The target was a WbqC family protein from Bacteroidota.

Target sequence: MCISVNAKRHKVELEIFSSYIPNVATLAVLAQHECVNIQTQACYQKQTYRNRTQIAGANGVLNLSIPIEKGIKGTRLVDQEVQISYDEMWQNNHWKSFVSAYQSSPFFEFYQDEFEAVFFKKQKKLLDFNMDILQLIMDWLELDTQIKISTEQPLYNPAGEALICAKKATSLHFPKYIQVFESKLGFISNLNALDLICCLGPESPSYLKKIDVIPILALS

Starting binder sequence: MSEEEIREIVERRRKFIIKYLEKLAERGEIDREFVEEIKELLYSEDIDPEERVKRGARLFNKAENSGKVTDKNIEKPILWFLAQLRLNQ

The predicted pose of the binder on its target:
Amino acid sequence: MCISVNAKRHKVELEIFSSYIPNVATLAVLAQHECVNIQTQACYQKQTYRNRTQIAGANGVLNLSIPIEKGIKGTRLVDQEVQISYDEMWQNNHWKSFVSAYQSSPFFEFYQDEFEAVFFKKQKKLLDFNMDILQLIMDWLELDTQIKISTEQPLYNPAGEALICAKKATSLHFPKYIQVFESKLGFISNLNALDLICCLGPESPSYLKKIDVIPILALS
Amino acid sequence: MSEEEIREIVERRRKFIIKYLEKLAERGEIDREFVEEIKELLYSEDIDPEERVKRGARLFNKAENSGKVTDKNIEKPILWFLAQLRLNQ
């Protein structure tokens, strides 16, 4: 049982979308809310963090994308319906990138086995895959945020959209932390959870709680 | 950073390592005696850093020879932490 000692969390439920290995902005929002709803009925949108995640490799930011099965032409897919394609060896390729990026980090070795076990499951639905990884990350961060699944029709949600927008930098300020390739690349903000957790380990929850999330919440 | 903040960071890392080792022991991957021996070293601030590392390495060798340690490469990060217990000064 994890007992939360932070009484300054938002009590209003926030709606977000699922994402592939969530970014620091999304984790900060999760760390600062008592309850979050995952919207599953929104139309799937390409070029979002639903199927894309960012890490920092030796030569810069790497964008890693889960390949998606084509839907029926002329029909809309909602997030719940999106299926992962296994025509490519994407899990092996992404895994090599994770190891290359973070094996020299202070904490990767402690997370590697649990992450590998969840990551290499061949899930049919993107949502199920993303939620399995999210639950693992929440366990690692000792976050007790209640995660609910929403099957209601989506409403206007610019805050949720901003968290997963891959085309535009978030408006949040991210305090610096030491990253694996920082001497070469400088600090890169809002990378995915692996960057934070592999670099900060048990300090990750307190880091997430320091981020002022109001600028993104105020969009809604 | 204050001395109190440094001590809190060190304590959180100790608890993190101990929690990880306890998970391995629950799965039968390491001996619970090994976990207790590493816990003792994690709190041995009055022992010379080189001696802490030597004791840690001996404990890992003992665990490996018993066939209870998996292919996990956690030895280096734990030994590094044992060497650095007072180094966030």

All structures and outcomes reported here were computed from a structural model and have not been verified by measurement.

## Variant 1

I9A+N73S+I78P made a far poorer predicted binder than the starting design, and the model could not place it reliably. Binder residues I9, N73 and I78 had rested against the target's E203, E109 and F110, respectively. Alanine and serine offer less surface, and proline may have distorted helix 4, but their effects could not be separated.

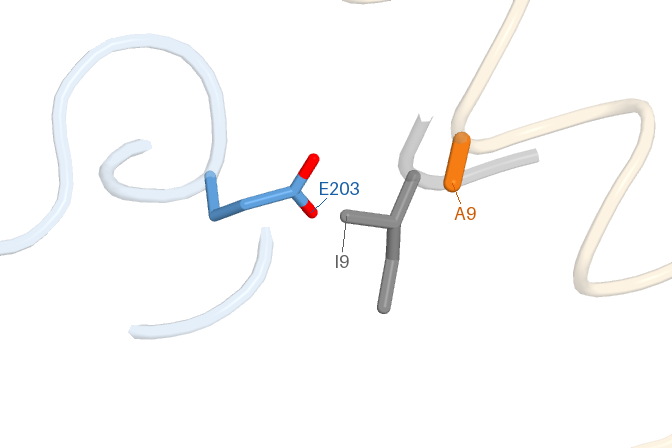
I9A beside target E203, with the old side chain in gray, the new one in orange and target residues in blue. In every panel, a dashed line is a polar contact in that particular model; the text goes by what most predictions agree on, which may be fewer bonds.

## Variant 2

The predicted effect of F16W+F60I was strongly negative, leaving the binding mode uncertain. F16, in binder helix 1, had sat among the target's F107, F110, Y111 and P202, a hydrophobic patch where tryptophan may have been too bulky. F60, in helix 3, had no consistent target contact, although replacing it could have disturbed the binder's fold.

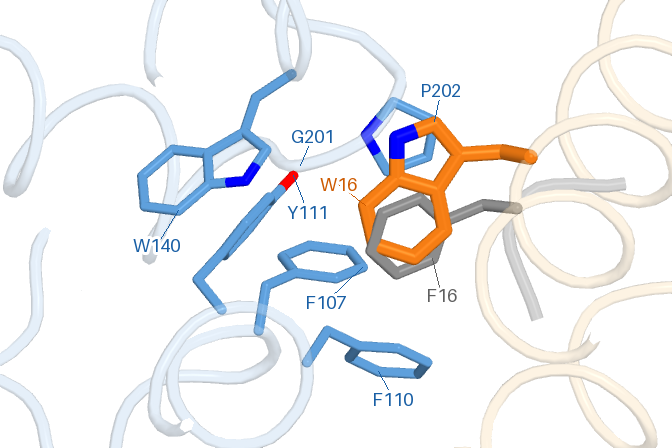
F16W among target F107, F110, Y111 and P202.

## Variant 3

R12Y+Y20R+K72N was expected to reduce affinity sharply, and no dependable complex emerged. The binder's R12 and K72 had formed salt bridges with target E203 and D113, which neutral side chains cannot maintain. Y20R also put a charge where an aromatic ring had met target F110.

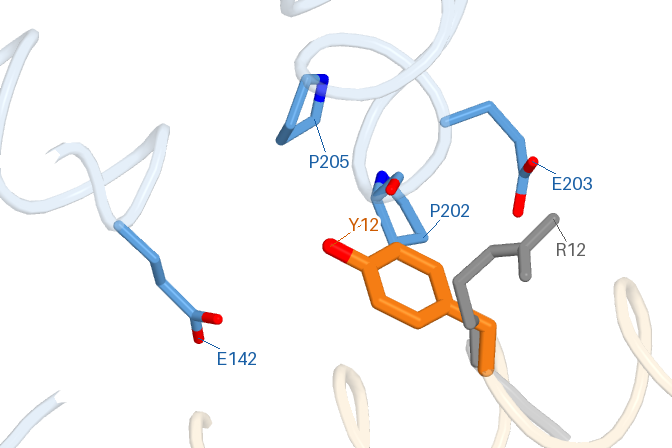
R12Y near target E142, P202, E203 and P205, with the variant laid onto the earlier pose.

## Variant 4

R12Y+I17A+N73Y was a much poorer predicted binder, with no well-defined position on the target. The charge that paired with target E203 was again removed. Binder I17 had only grazed target F110, while tyrosine at loop position 73 may have crowded target E109.

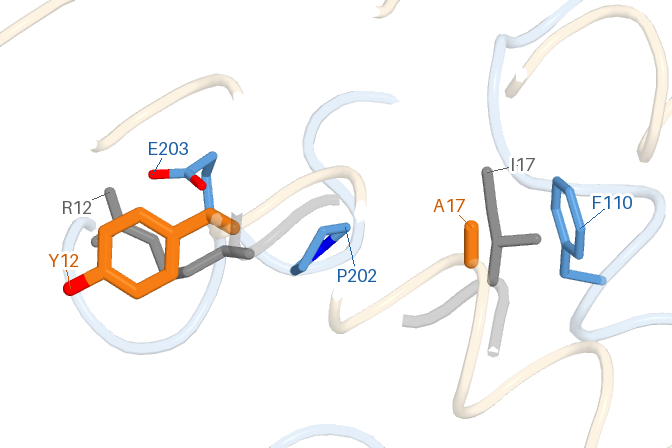
R12Y and I17A near target F110, P202 and E203, with the variant superposed on the earlier pose.

## Variant 5

For R12F+I74S, the predicted effect was large and negative. No reliable arrangement was found. Phenylalanine could not reproduce the binder's salt bridge to target E203, and small, polar serine was probably a weak substitute for I74, which had lain against target E109 and F110 from helix 4.

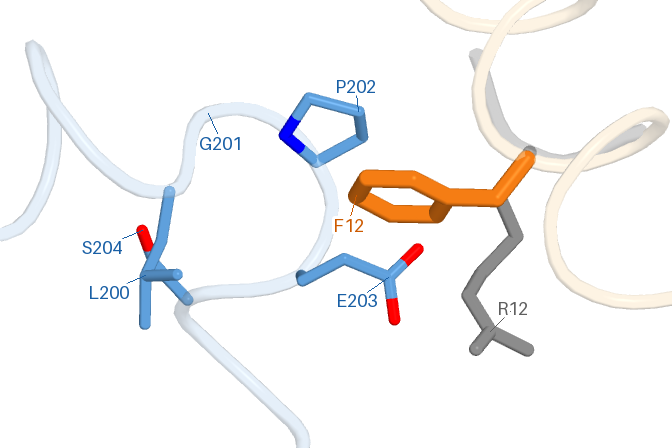
R12F near target P202 and E203, with the variant overlaid on the earlier pose.

## Variant 6

R13W+K23H+N73M was expected to reduce affinity greatly, and its placement was unresolved. Binder R13 had touched target F107, K23 had paired with target E114, and N73 had met target E109. Histidine, being shorter and mostly neutral, was unlikely to preserve the salt bridge, though either other replacement could also have contributed.

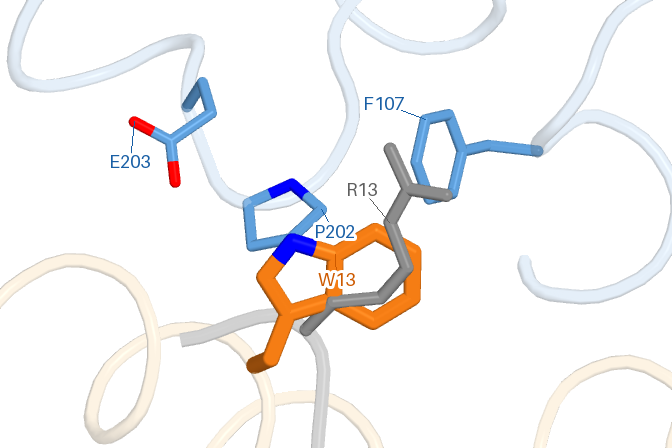
R13W beside target F107, P202 and E203.

## Variant 7

I9R+I78Q gave a far poorer predicted binder that the model could not position with confidence. Arginine might in principle have paired with target E203, the neighbour of binder I9, but no benefit was evident. Glutamine at position 78 probably suited the ring of target F110 less well than isoleucine had.

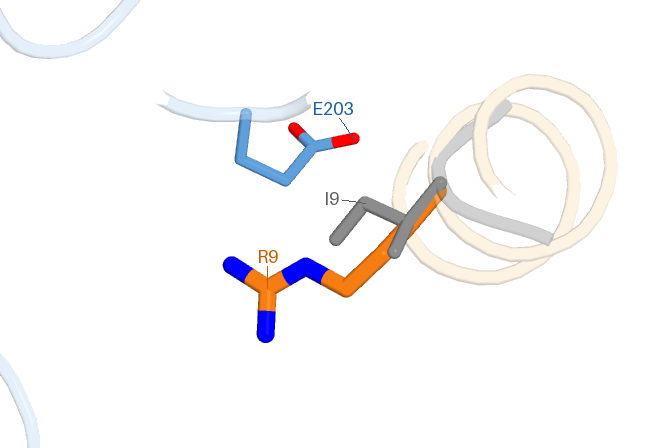
I9R beside target E203, with the variant laid onto the earlier pose.

## Variant 8

The predicted effect of R12M+F16L was strongly negative, with no trustworthy binding mode. Methionine retained much of binder R12's length but lacked the charge that had engaged target E203. Leucine kept position 16 hydrophobic while presenting less surface to the target's aromatic patch. This variant alone could not distinguish the two effects.

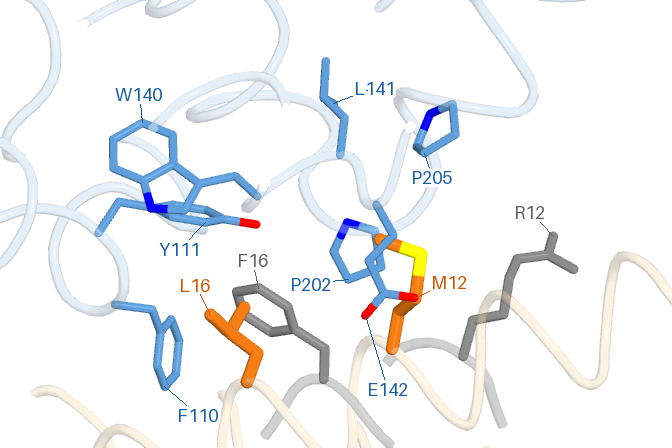
R12M and F16L near target F110, Y111, E142, P202 and P205.

## Variant 9

R12A+N73E was expected to reduce affinity severely, and the complex remained ill-defined. Alanine removed both the reach and the charge of binder R12, while glutamate at position 73 risked repelling target E109. The starting design remained the running best.

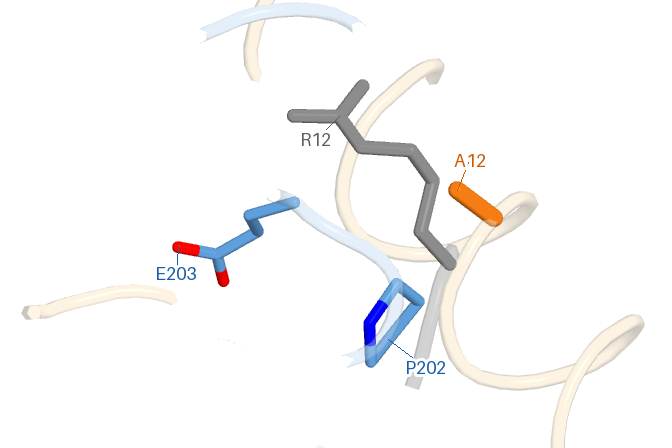
R12A beside target P202 and E203.

## Variant 10

R13A+F16L was a better predicted binder and became the running best. The binder shifted on the target: A13 touched target P202 instead of F107, and L16 kept F110, Y111 and P202 while releasing F107. Binder R12 lost its salt bridge to target E203 but gained contact with E142 and a hydrogen bond to the P202 backbone. Binder I9 also reached P202, whereas K19 lost its pairing with target E142.

The smaller side chains may have let helix 1 settle more favorably. Since F16L was compatible with an improvement here, R12M became the likelier liability in variant 8.

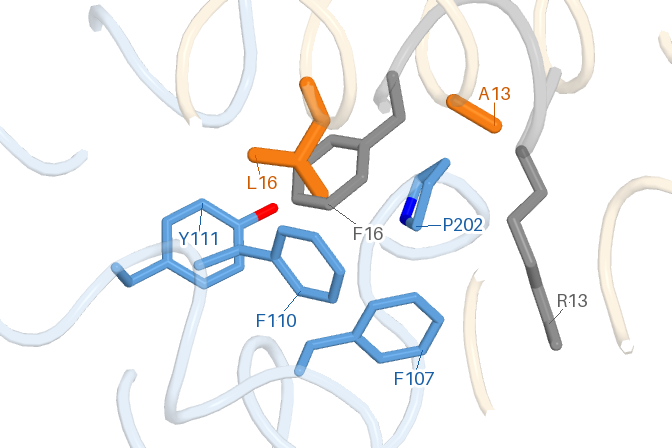
R13A and F16L against target F107, F110, Y111 and P202.

## Variant 11

A13F+L16W+Y20Q made a much poorer predicted binder than the new running best, without a reliable placement. Binder A13 and L16 had both touched target P202, and both were enlarged; as in variant 2, tryptophan may have overfilled position 16. Y20Q removed a ring that had contacted target E109 and F110, along with its hydroxyl, well suited to the hydrogen bond Y20 had made with E109.

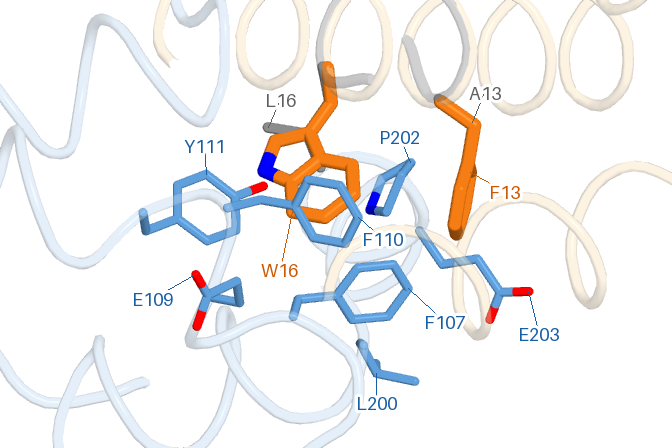
A13F and L16W near target F107, F110, Y111 and P202, with the variant superposed on the earlier pose.

## Variant 12

R12A+Y20V+I78A had a large negative predicted effect and yielded no convincing complex. Binder R12 had spanned target E142, P202 and P205, Y20 had engaged target E109 and F110, and I78 had also met F110. Shortening them all probably stripped support from both helices 1 and 4.

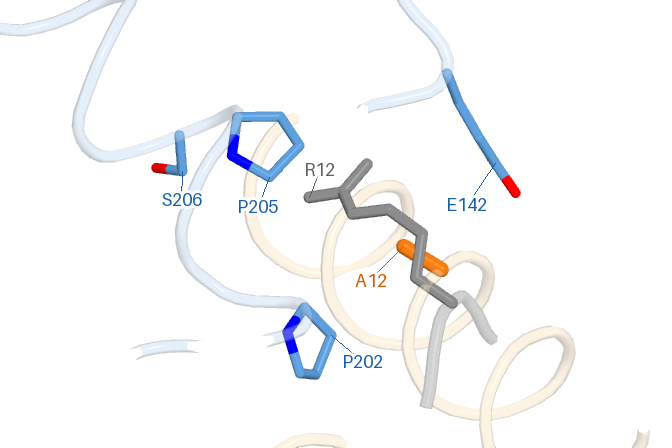
R12A near target E142, P202, P205 and S206.

## Variant 13

A13F+D71L+Q84R was expected to enhance affinity, and all three replacements were carried forward in the running best. Binder F13 retained target P202 and added F107, plausibly because a phenyl ring suits both proline and aromatic surfaces. Binder N73 regained target E109, while I9 lost target P202.

Binder loop positions 71 and 84 made no persistent target contact before or after. A13F therefore offered the most direct explanation, although it was not tested alone. The result also suggested that L16W or Y20Q had been the obstacle in variant 11.

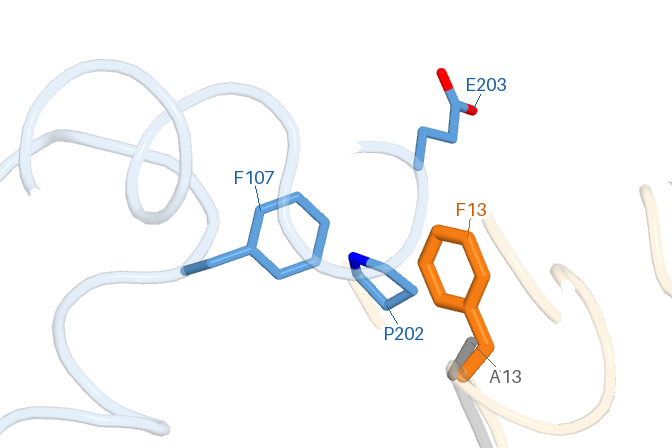
A13F beside target F107, P202 and E203.

## Variant 14

The predicted effect of L59I+N73E was negative. Binder position 59, in helix 3, stayed off the interface, while E73 still touched target E109, bringing like charges together. Binder L16 and I17 gained target F107 and F110, respectively, but P77 lost P106 and I78 lost F110. Repulsion may have loosened the neighbouring helix 4.

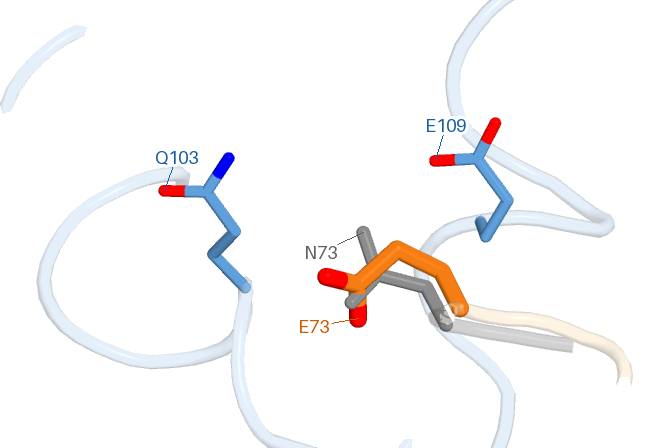
N73E beside target Q103 and E109.

## Variant 15

L16N+Y20M+I74S was a far poorer predicted binder and adopted a different pose. The original binder residues had all contacted target F110, and none of their successors did. N16 moved to target I178, M20 to L200, P202 and E203, and S74 to E142, with a backbone hydrogen bond. Polar side chains at 16 and 74 probably weakened the hold on the aromatic patch.

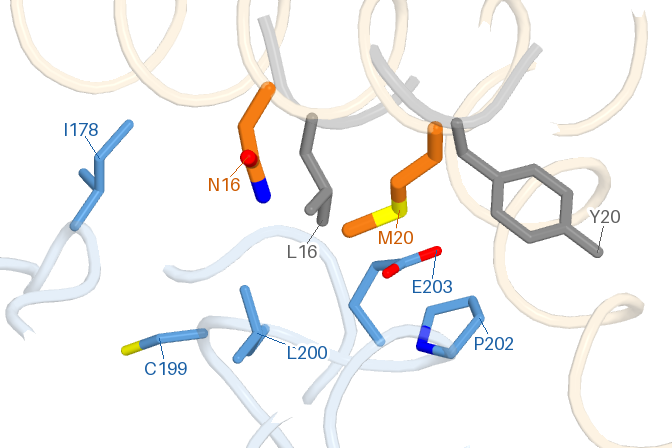
L16N and Y20M near target I178, L200, P202 and E203, with the old binder laid onto the new pose.

## Variant 16

E5A+K15R+I74L was expected to reduce affinity. Binder E5 had only brushed target K210, and A5 made no lasting contact; R15 preserved K15's salt bridge to target E142. L74 kept target F110 but lost E109. Although binder L16 gained target F107, P77 and I78 lost P106 and F110, respectively, hinting that isoleucine's branching seated helix 4 better.

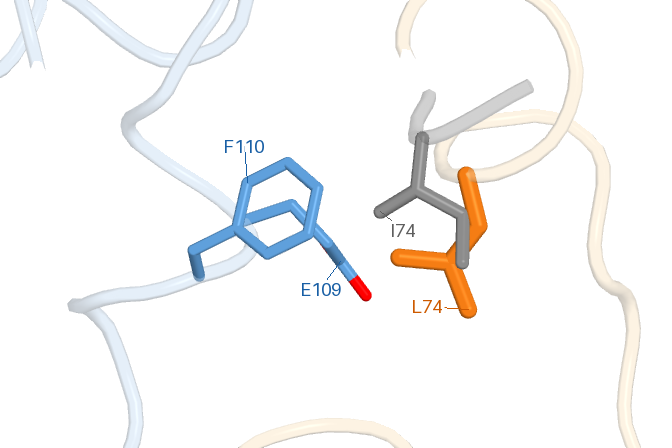
I74L against target E109 and F110.

## Variant 17

A25E+F81I made a poorer predicted binder. Neither binder position, in helices 1 and 4, contacted the target consistently before or after. Binder P77 lost target P106, perhaps through an indirect shift, but the contacts did not otherwise explain the result.

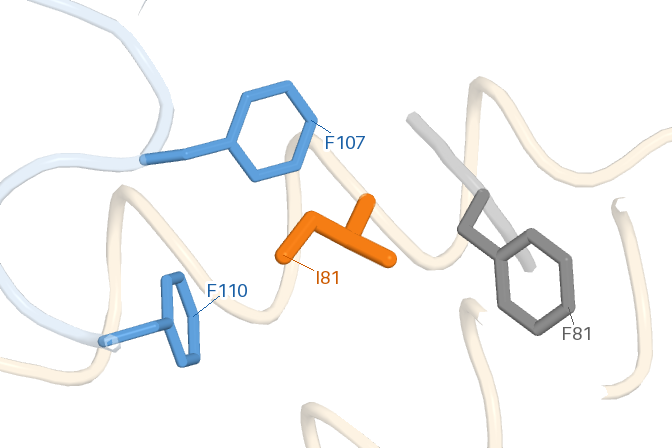
F81I near target F107 and F110.

## The final design and the target's preferences

Variant 13 was the best overall and a far better predicted binder than the start, with a confidently modelled interface. It differed from the starting design by R13F+F16L+D71L+Q84R.

Final binder sequence: MSEEEIREIVERFRKLIIKYLEKLAERGEIDREFVEEIKELLYSEDIDPEERVKRGARLFNKAENSGKVTLKNIEKPILWFLARLRLNQ

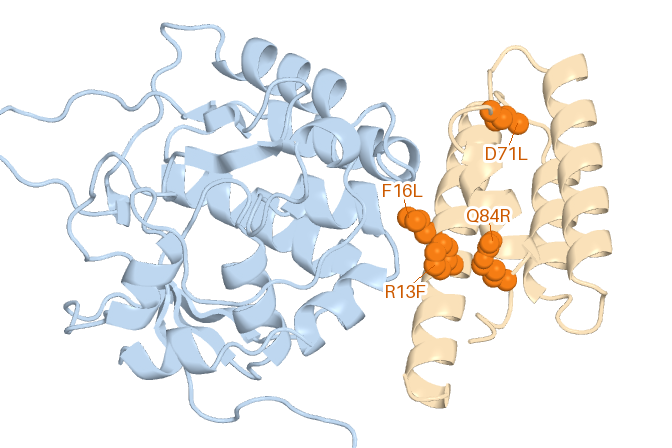
The final complex, with the target in pale blue, the binder in pale orange and side chains that differ from the start as orange spheres.

The predictions favored hydrophobic coverage of target F107, F110, Y111 and P202. In binder helix 1, this meant phenylalanine at 13, leucine at 16 and tyrosine at 20, the last also hydrogen bonding to target E109. In helix 4, I74, P77 and I78 gathered around target F110. P77 also touched target P106, a contact lost in variants 14, 16 and 17.

Around this patch, the modelled interface favored basic binder residues. R12 hydrogen bonded to the target's P202 backbone and S206, and every variant replacing it was a far poorer predicted binder. K15, K19 and R27 paired with target E142, E114 and D113, respectively, while neutral N73 lay beside target E109.

The predictions argued against losing R12 or Y20, placing tryptophan or a polar residue at 16, shrinking I74 or I78 or making them polar, and setting an acid at 73. Because replacements were always combined, these preferences remained inferences, best supported where they recurred across variants.